Mutating a Nanobody Against a Winged Helix Domain

The surface covered by this nanobody (VHH) combined a patch of helix with adjoining strands and a loop. It belonged to a winged helix DNA-binding domain-containing protein from Alphaproteobacteria.

Target sequence: MVSDMTEEQPDRIIHQPVRTRIMAALFPLDPGAMLEFRDLKILTGASDGNLGGHITALEKARYIEVIKDFKAKRPRTRLMLSAEGRKAFDAYRTFLRALLDDGG

Starting nanobody: QVQLVESGGGLVQAGGSLRLSCAASGSISNIDFMGWYRQAPGKERELVAAIDLTKGKLYYADSVKGRFTISRDNAKNTVYLQMNSLKPEDTAVYYCAASERFSSDLYWGQGTQVTVSS

Structure prediction before any mutation:
């Protein structure tokens, strides 16, 4: 009897170069810690519009939270990894690790 | 392209009131912040009051709390600054400002002069 094996697929929301970088930047931070949008722009090298679109996709998936507040007389936009996002990125990391360790 | 048009400035005696208006037009679908800054001669431009257009959170400088009120008219993409109990120290050019959710830049209006005489 031949068993069918369904190949596991990476998270389609996270599996995009910019979105992976966003998640990777947030993942090692303590729970509740945040990054500012401008710092994420520097880290990713993305334009404002490109980065904003990827952040919106992650927010719609509930993987990150986007917070607007004020610092030093200016508005700022900060990002935080949600519990759901942490779990999803941990699963994504596990998938990639298994793929790279060549069982496959 | 976002345009901001201020109105309502002028000369008023101490203790008086003025109402400033700022109408936003153009590519405004991503604007999530509007506010008022002011700049007196020889001083840095400072935030006076602001509103988060998405969640309605309000901000006020300590120097104007209790005297100034920011509000909005969603139908007209307009924010207002009601300025009561005006003091000579409130004399400045008042600028409307706006930002998009993910931009690091502010759009600015042309400014409107407020002069409070003693």

Every structure and every effect on binding described here was computed, not measured. Numbering is sequential along each chain rather than by an antibody scheme, and residues belong to the binder unless labelled as the target's. Each trial mutated the incumbent, the best design up to that point.

Trial 1. Y59R replaced a CDR2 tyrosine that packed against target F70. The mutation was predicted to be affinity-neutral, and the starting design stayed. Arginine also lay against target F70, so its long side chain probably substituted adequately for the ring.

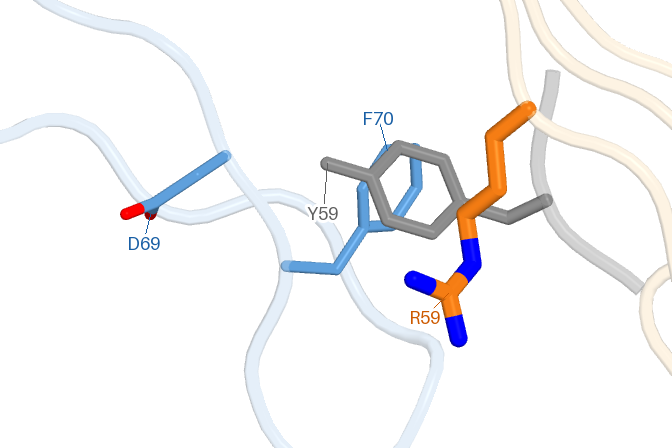
Y59R beside target D69 and F70, with the old side chain gray, the new one orange and target residues blue. Each close-up shows one of several predicted models, with close polar atoms joined by dashes; the description keeps to bonds found in a majority of the models.

Trial 2. Y59H was combined with S99W, R101D and S104Y in CDR3. Y59 had touched target F70, S99 had hydrogen-bonded to target K68, and S104 had grazed target R74. R101 had formed a salt bridge with target E59, packed against target V66 and made a backbone hydrogen bond to target T77. Swapping in all four gave a weaker predicted binder, with no reliable binding pose. Placing aspartate near an acidic partner may have contributed, but no mutation was isolated.

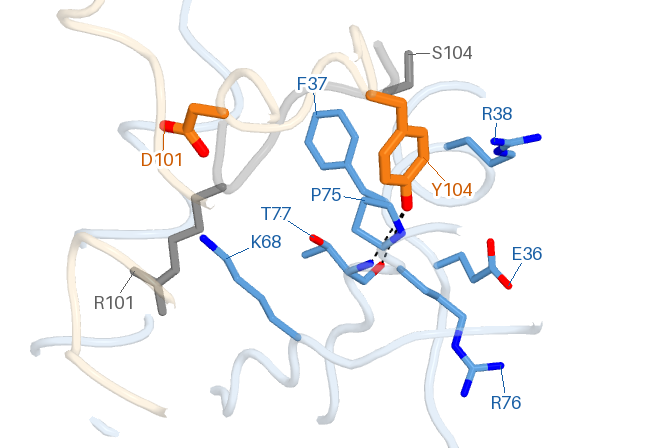
R101D and S104Y with target F37, R38, K68, P75 and T77.

Trial 3. A50I in CDR2 accompanied R101F, F102W and S104L. A50 and S104 had only brushed the target, R101 had paired with target E59, and F102 had nestled against target F37, G52, I55 and T77. With these installed, the binder was expected to be far inferior, and its placement was uncertain. Several side chains grew, so crowding was one possible cause.

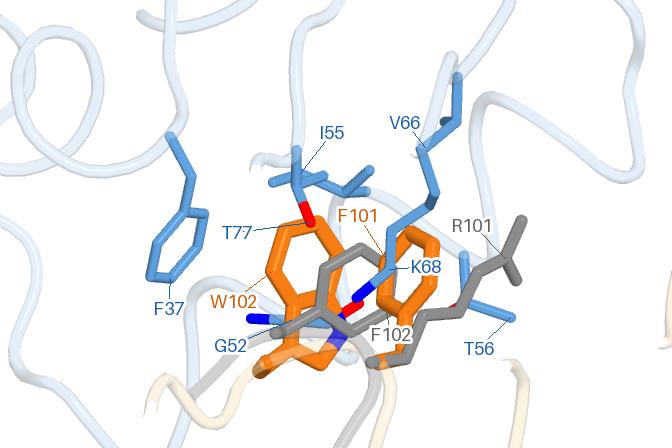
F102W and R101F with target F37, G52, I55, V66 and T77.

Trial 4. S104P changed the serine at the edge of target R74. Compared with the incumbent, it was predicted to preserve affinity and was not adopted. Proline made a backbone hydrogen bond to target R74, apparently without net benefit in this setting.

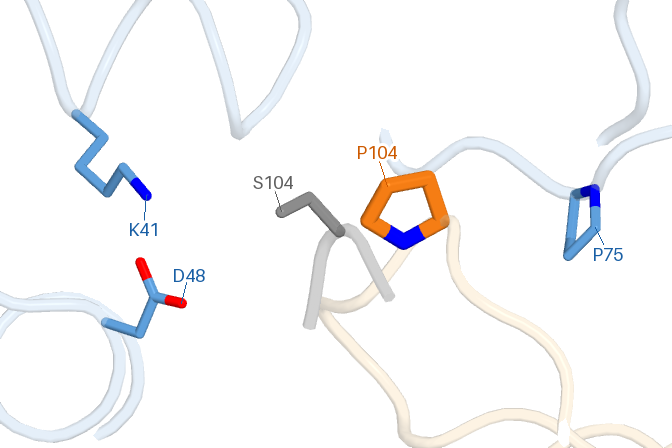
S104P near target K41, D48 and P75.

Trial 5. F102K replaced the ring lodged against target F37, G52, I55 and T77. The prediction made it a heavy loser for binding, with no dependable pose. This largely nonpolar patch probably needed a broad hydrophobic face and offered little compensation for burying a charge.

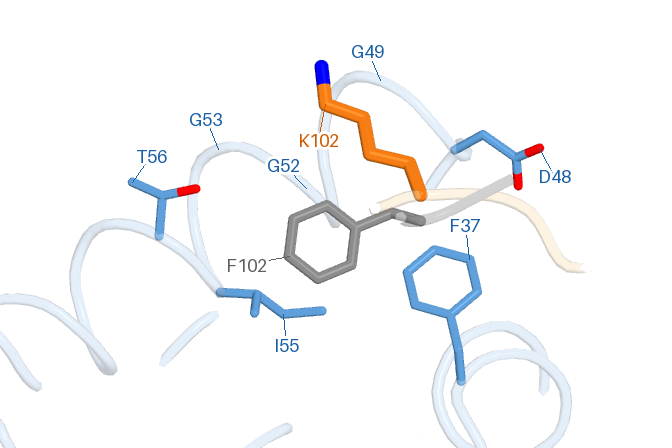
F102K with target F37, G52, I55 and T56.

Trial 6. A50S, K55T and Y59F in CDR2 joined R101S. A50 and Y59 had bordered target F70, K55 had skimmed target V66, and R101 had bridged to target E59. The modelled interface was far worse than the incumbent's, and no pose could be trusted. Removing two positive side chains may have mattered, although the four effects could not be separated.

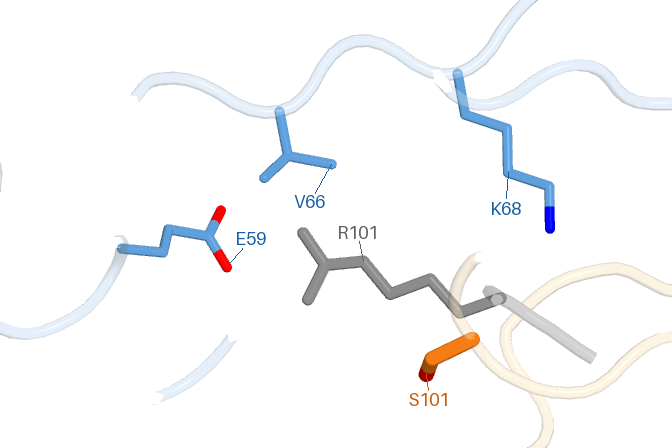
R101S with target E59, V66 and K68.

Trial 7. E100D shortened a CDR3 residue that lightly touched target K68. It was classed as affinity-reducing in the prediction. D100 made a backbone hydrogen bond to target K68, but F102 lost its packing against target T77. A small shift of the loop may have unseated the ring.

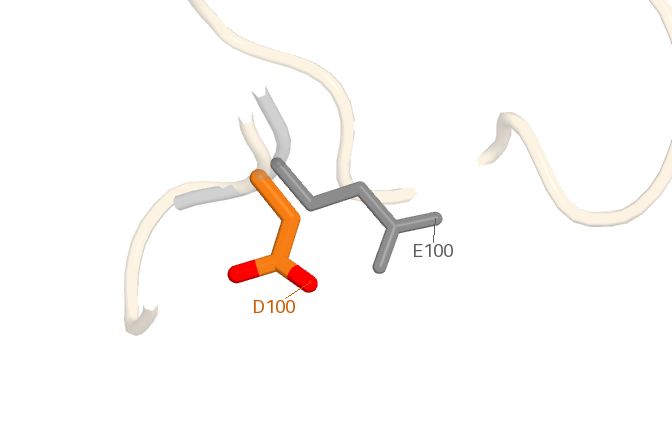
E100D, with no target residue close enough to be drawn.

Trial 8. S29A and F33L in CDR1 came with R101Q and L106I in CDR3. S29 had made no steady contact, F33 had packed against target F70 and P75, R101 had paired with target E59, and L106 had rested on target P75. The swap yielded a stronger predicted binder, which became the incumbent. L33 added contact with target K68 and I106 with target R74, while A29 stayed uninvolved and Q101 merely brushed target T56 and K68. Y59 gained a hydrogen bond to the backbone of target K68, and S99 lost its bond to that residue. The R101 salt bridge was thus dispensable here, and broader packing may have outweighed its loss.

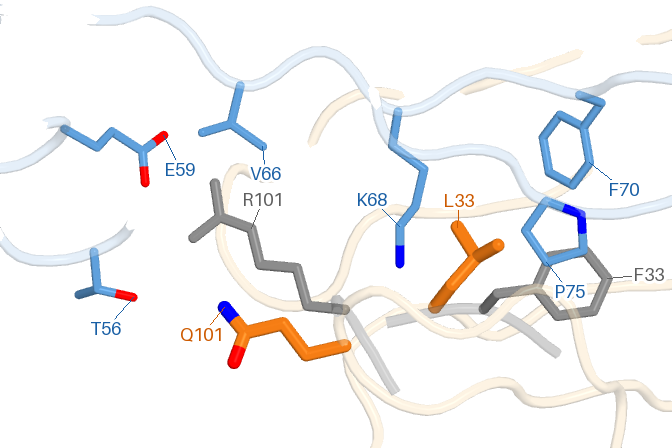
F33L and R101Q with target E59, V66, K68, F70 and P75.

Trial 9. L33F restored phenylalanine where leucine touched target K68, F70 and P75. With the ring back, the binder was modelled as inferior. Packing against target K68 disappeared, although S99 regained its hydrogen bond and Q101 made a backbone bond to target T77. This single reversal supported a contribution from leucine, probably through a better-fitting shape.

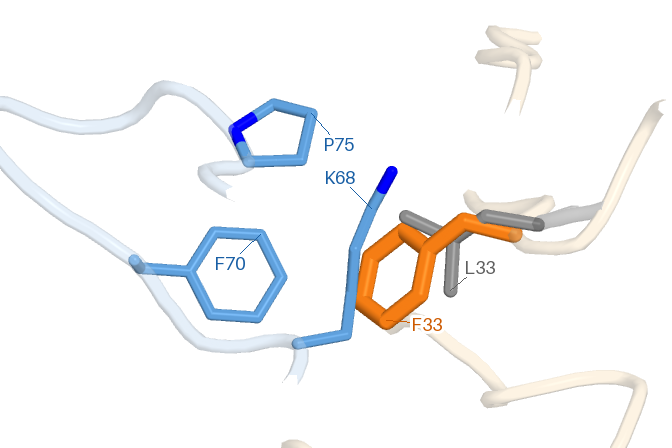
L33F with target K68, F70 and P75.

Trial 10. Y59W, S99I, F102V and S104M were tested together. Y59 had contacted target K68 and F70, S99 had grazed target K68 and P75, and F102 had covered the helical patch. S104 by now made a backbone hydrogen bond to target R74. The set was predicted to reduce affinity sharply and gave no credible pose. Shrinking F102 was a plausible cause, though not an isolated one.

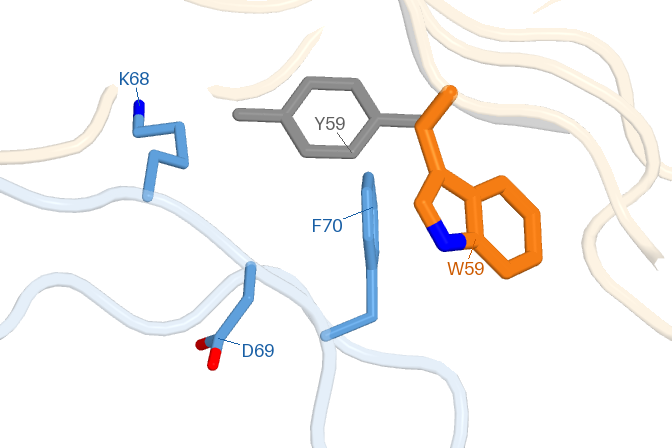
Y59W laid onto the earlier design's pose, with target K68, D69 and F70.

Trial 11. D32G in CDR1 joined L33F, S99T and S104Q. D32 had formed a salt bridge with target K68, L33 and S99 had lain by target K68 and P75, and S104 had bonded to target R74. The combination was a predicted loser for binding. G32 made no steady contact, F33 touched target K68 and F70, T99 packed on target P75, and Q104 kept the backbone bond. D52 took up a salt bridge with target K68, while E100 approached the like-charged target D48. That repulsion and the loss of leucine could both have contributed.

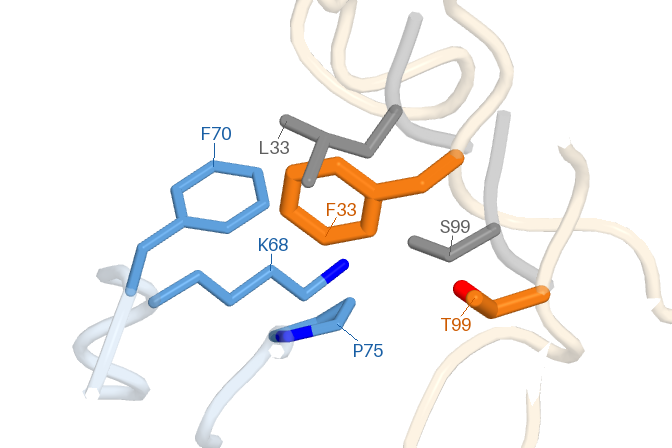
L33F and S99T with target K68, F70 and P75.

Trial 12. D32Q, S99N, S104M and I106E altered the acidic partner of target K68, two serines at the interface, and the isoleucine packed against target R74 and P75. The computed interface was much poorer than the incumbent's, with no settled pose. Neutralizing D32 and charging a packing position were both possible reasons.

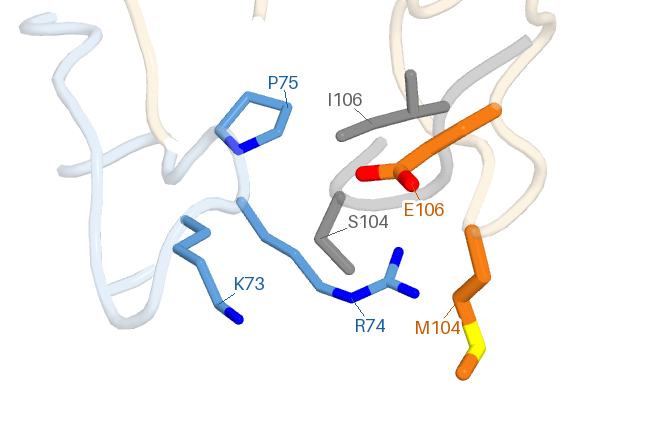
S104M and I106E laid onto the earlier design's pose, with target K73, R74 and P75.

Trial 13. S104I replaced the serine whose backbone bonded to target R74. Its predicted effect was affinity-reducing. The bond survived, so the contacts did not explain the decline.

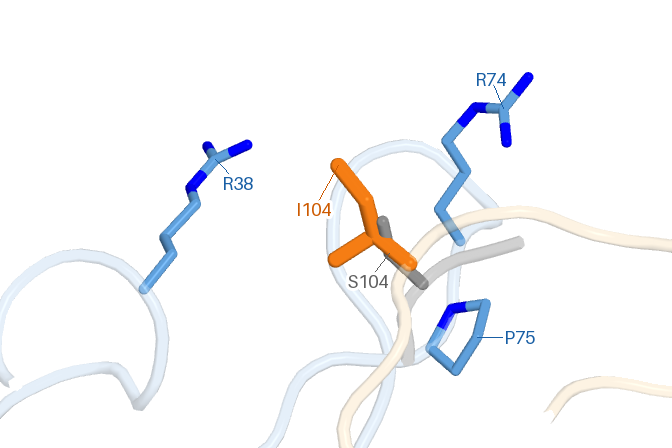
S104I with target R38, R74 and P75.

Trial 14. L33V shortened the side chain spanning target K68, F70 and P75. This swap left a weaker binder in the model. Valine no longer reached target P75, although S99 again hydrogen-bonded to target K68. With both phenylalanine and valine falling short, leucine's size and shape appeared to suit the site.

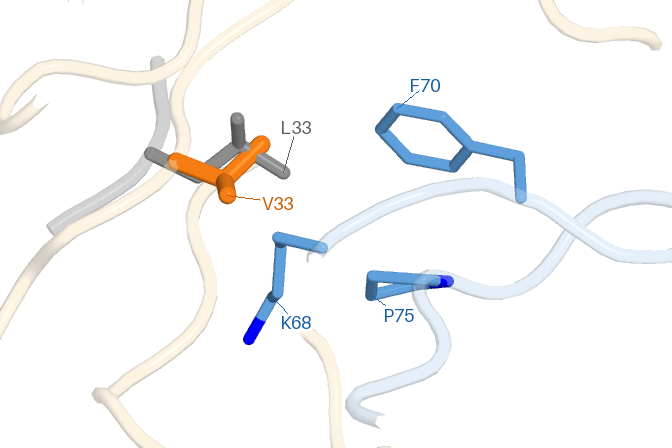
L33V with target K68, F70 and P75.

Trial 15. A50R enlarged a residue that now packed against target F70. With arginine installed, the binder was expected to be inferior. R50 touched target D69 and F70, and L33 moved from target P75 to target D69. Framework Y37 gained packing on target F70 and switched its hydrogen bond from the backbone of target K73 to that of target A72, while E44 lost a salt bridge with target K73. A long, charged side chain may have been hard to accommodate beside the target's ring.

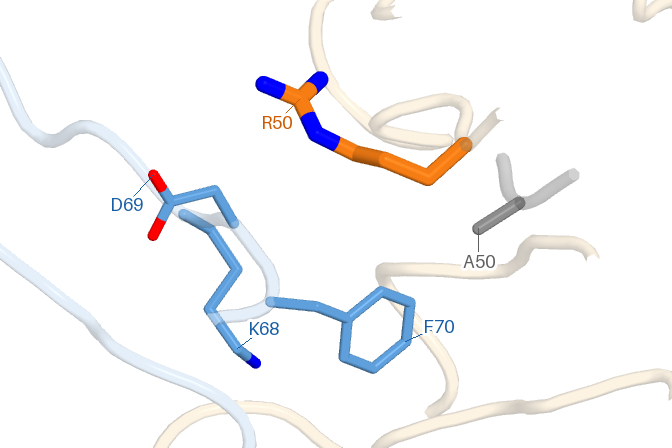
A50R with target K68, D69 and F70.

Trial 16. K55R replaced a lysine that by this stage formed a salt bridge with target E59 and a hydrogen bond to the backbone of target V66. It was predicted to enhance affinity and joined the incumbent. Arginine kept the salt bridge and packed against target V66 in place of the hydrogen bond. The shifts at L33, Y37 and E44 matched those in trial 15, so they alone could not explain the gain. More likely, the broad guanidinium group suited the adjacent acidic and nonpolar surfaces.

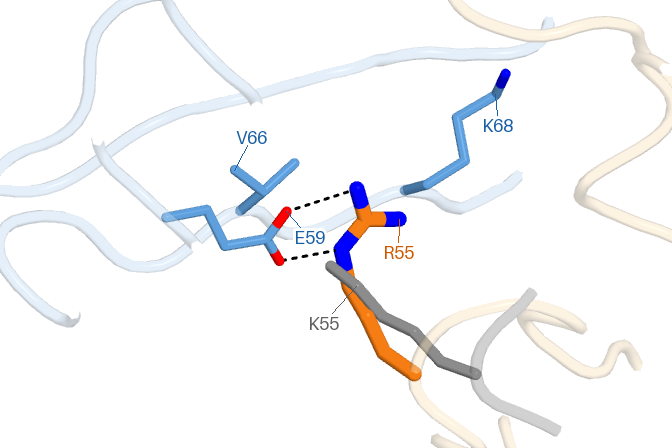
K55R with target E59, V66 and K68.

Trial 17. G35Y added a ring at a CDR1 glycine that only just touched target F70. It was a heavy predicted loser for binding, and no convincing pose emerged. Tyrosine probably occupied space that the target needed.

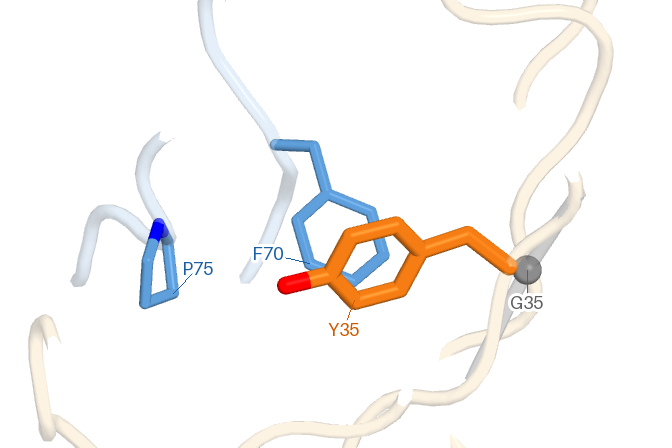
G35Y laid onto the earlier design's pose, with target F70 and P75.

Trial 18. G35K put a flexible, charged side chain at the same glycine next to target F70. The modelled interface was far worse than the incumbent's, again without a reliable pose. Two chemically different replacements had fared alike, suggesting a lack of room.

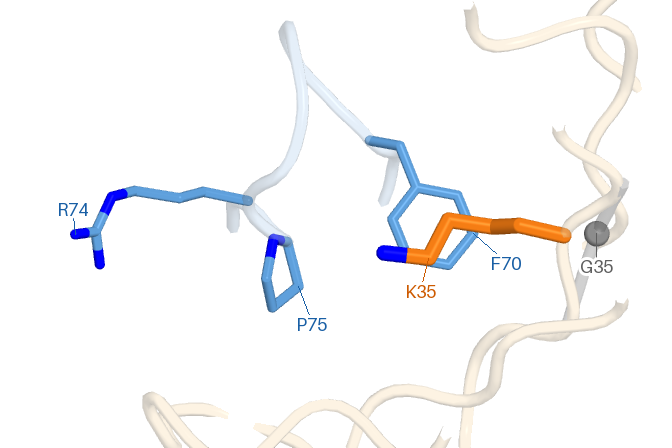
G35K laid onto the earlier design's pose, with target F70, R74 and P75.

Trial 19. S104P was tested again, with the serine now grazing target R74 and P75. The prediction was affinity-enhancing, and proline was kept. Its own contacts stayed marginal, but S99 gained packing against target F70. Proline may have steadied CDR3 in a useful shape, and its neutral result in trial 4 suggested that the benefit depended on the intervening mutations.

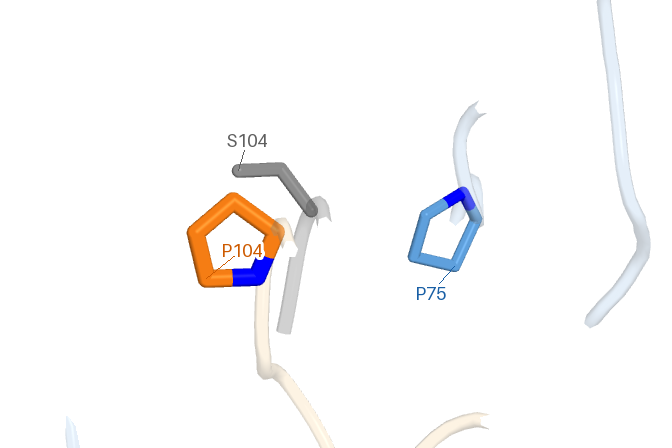
S104P beside target P75.

The best design carried S29A, F33L, K55R, R101Q, S104P and L106I. It had a confidently modelled interface and was predicted to bind far better than the starting nanobody.

Final sequence: QVQLVESGGGLVQAGGSLRLSCAASGSIANIDLMGWYRQAPGKERELVAAIDLTRGKLYYADSVKGRFTISRDNAKNTVYLQMNSLKPEDTAVYYCAASEQFSPDIYWGQGTQVTVSS

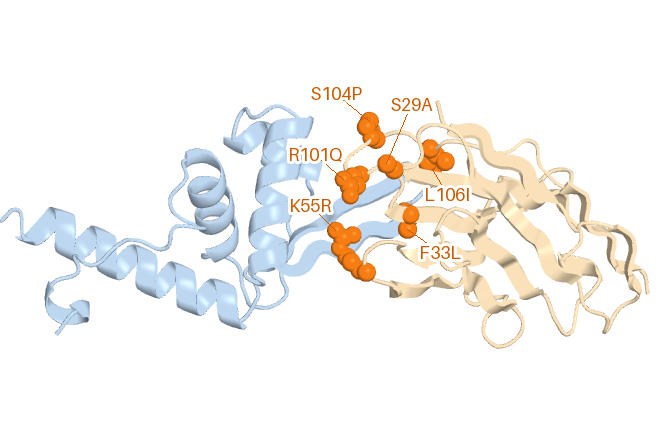
The final complex, with the target pale blue, the binder pale orange and side chains that differ from the start as orange spheres.

For this target, the predictions favored phenylalanine at binder position 102, against target F37, G52, I55 and T77. They also favored close, mostly nonpolar packing around target F70, supplied by L33, Y37, L47, A50, A97, S99 and I106, with I106 extending over target K73, R74 and P75. Leucine was preferred at 33, alanine at 50 and glycine at 35.

Polar contacts completed the modelled interface. Target K68 formed a salt bridge with D32 and hydrogen bonds with Y59, S99 and the backbone of E100. Arginine at 55 paired with target E59, packed against target V66 and, in the final model, bonded to its backbone as well. Position 101 did not require a charge, and proline at 104 helped only in the later background.

The predictions disfavored lysine at 102, large side chains at 35, arginine at 50, phenylalanine or valine at 33, aspartate at 100 and isoleucine at 104. Every design that replaced F102 or D32 fared worse, although D32 was never mutated alone.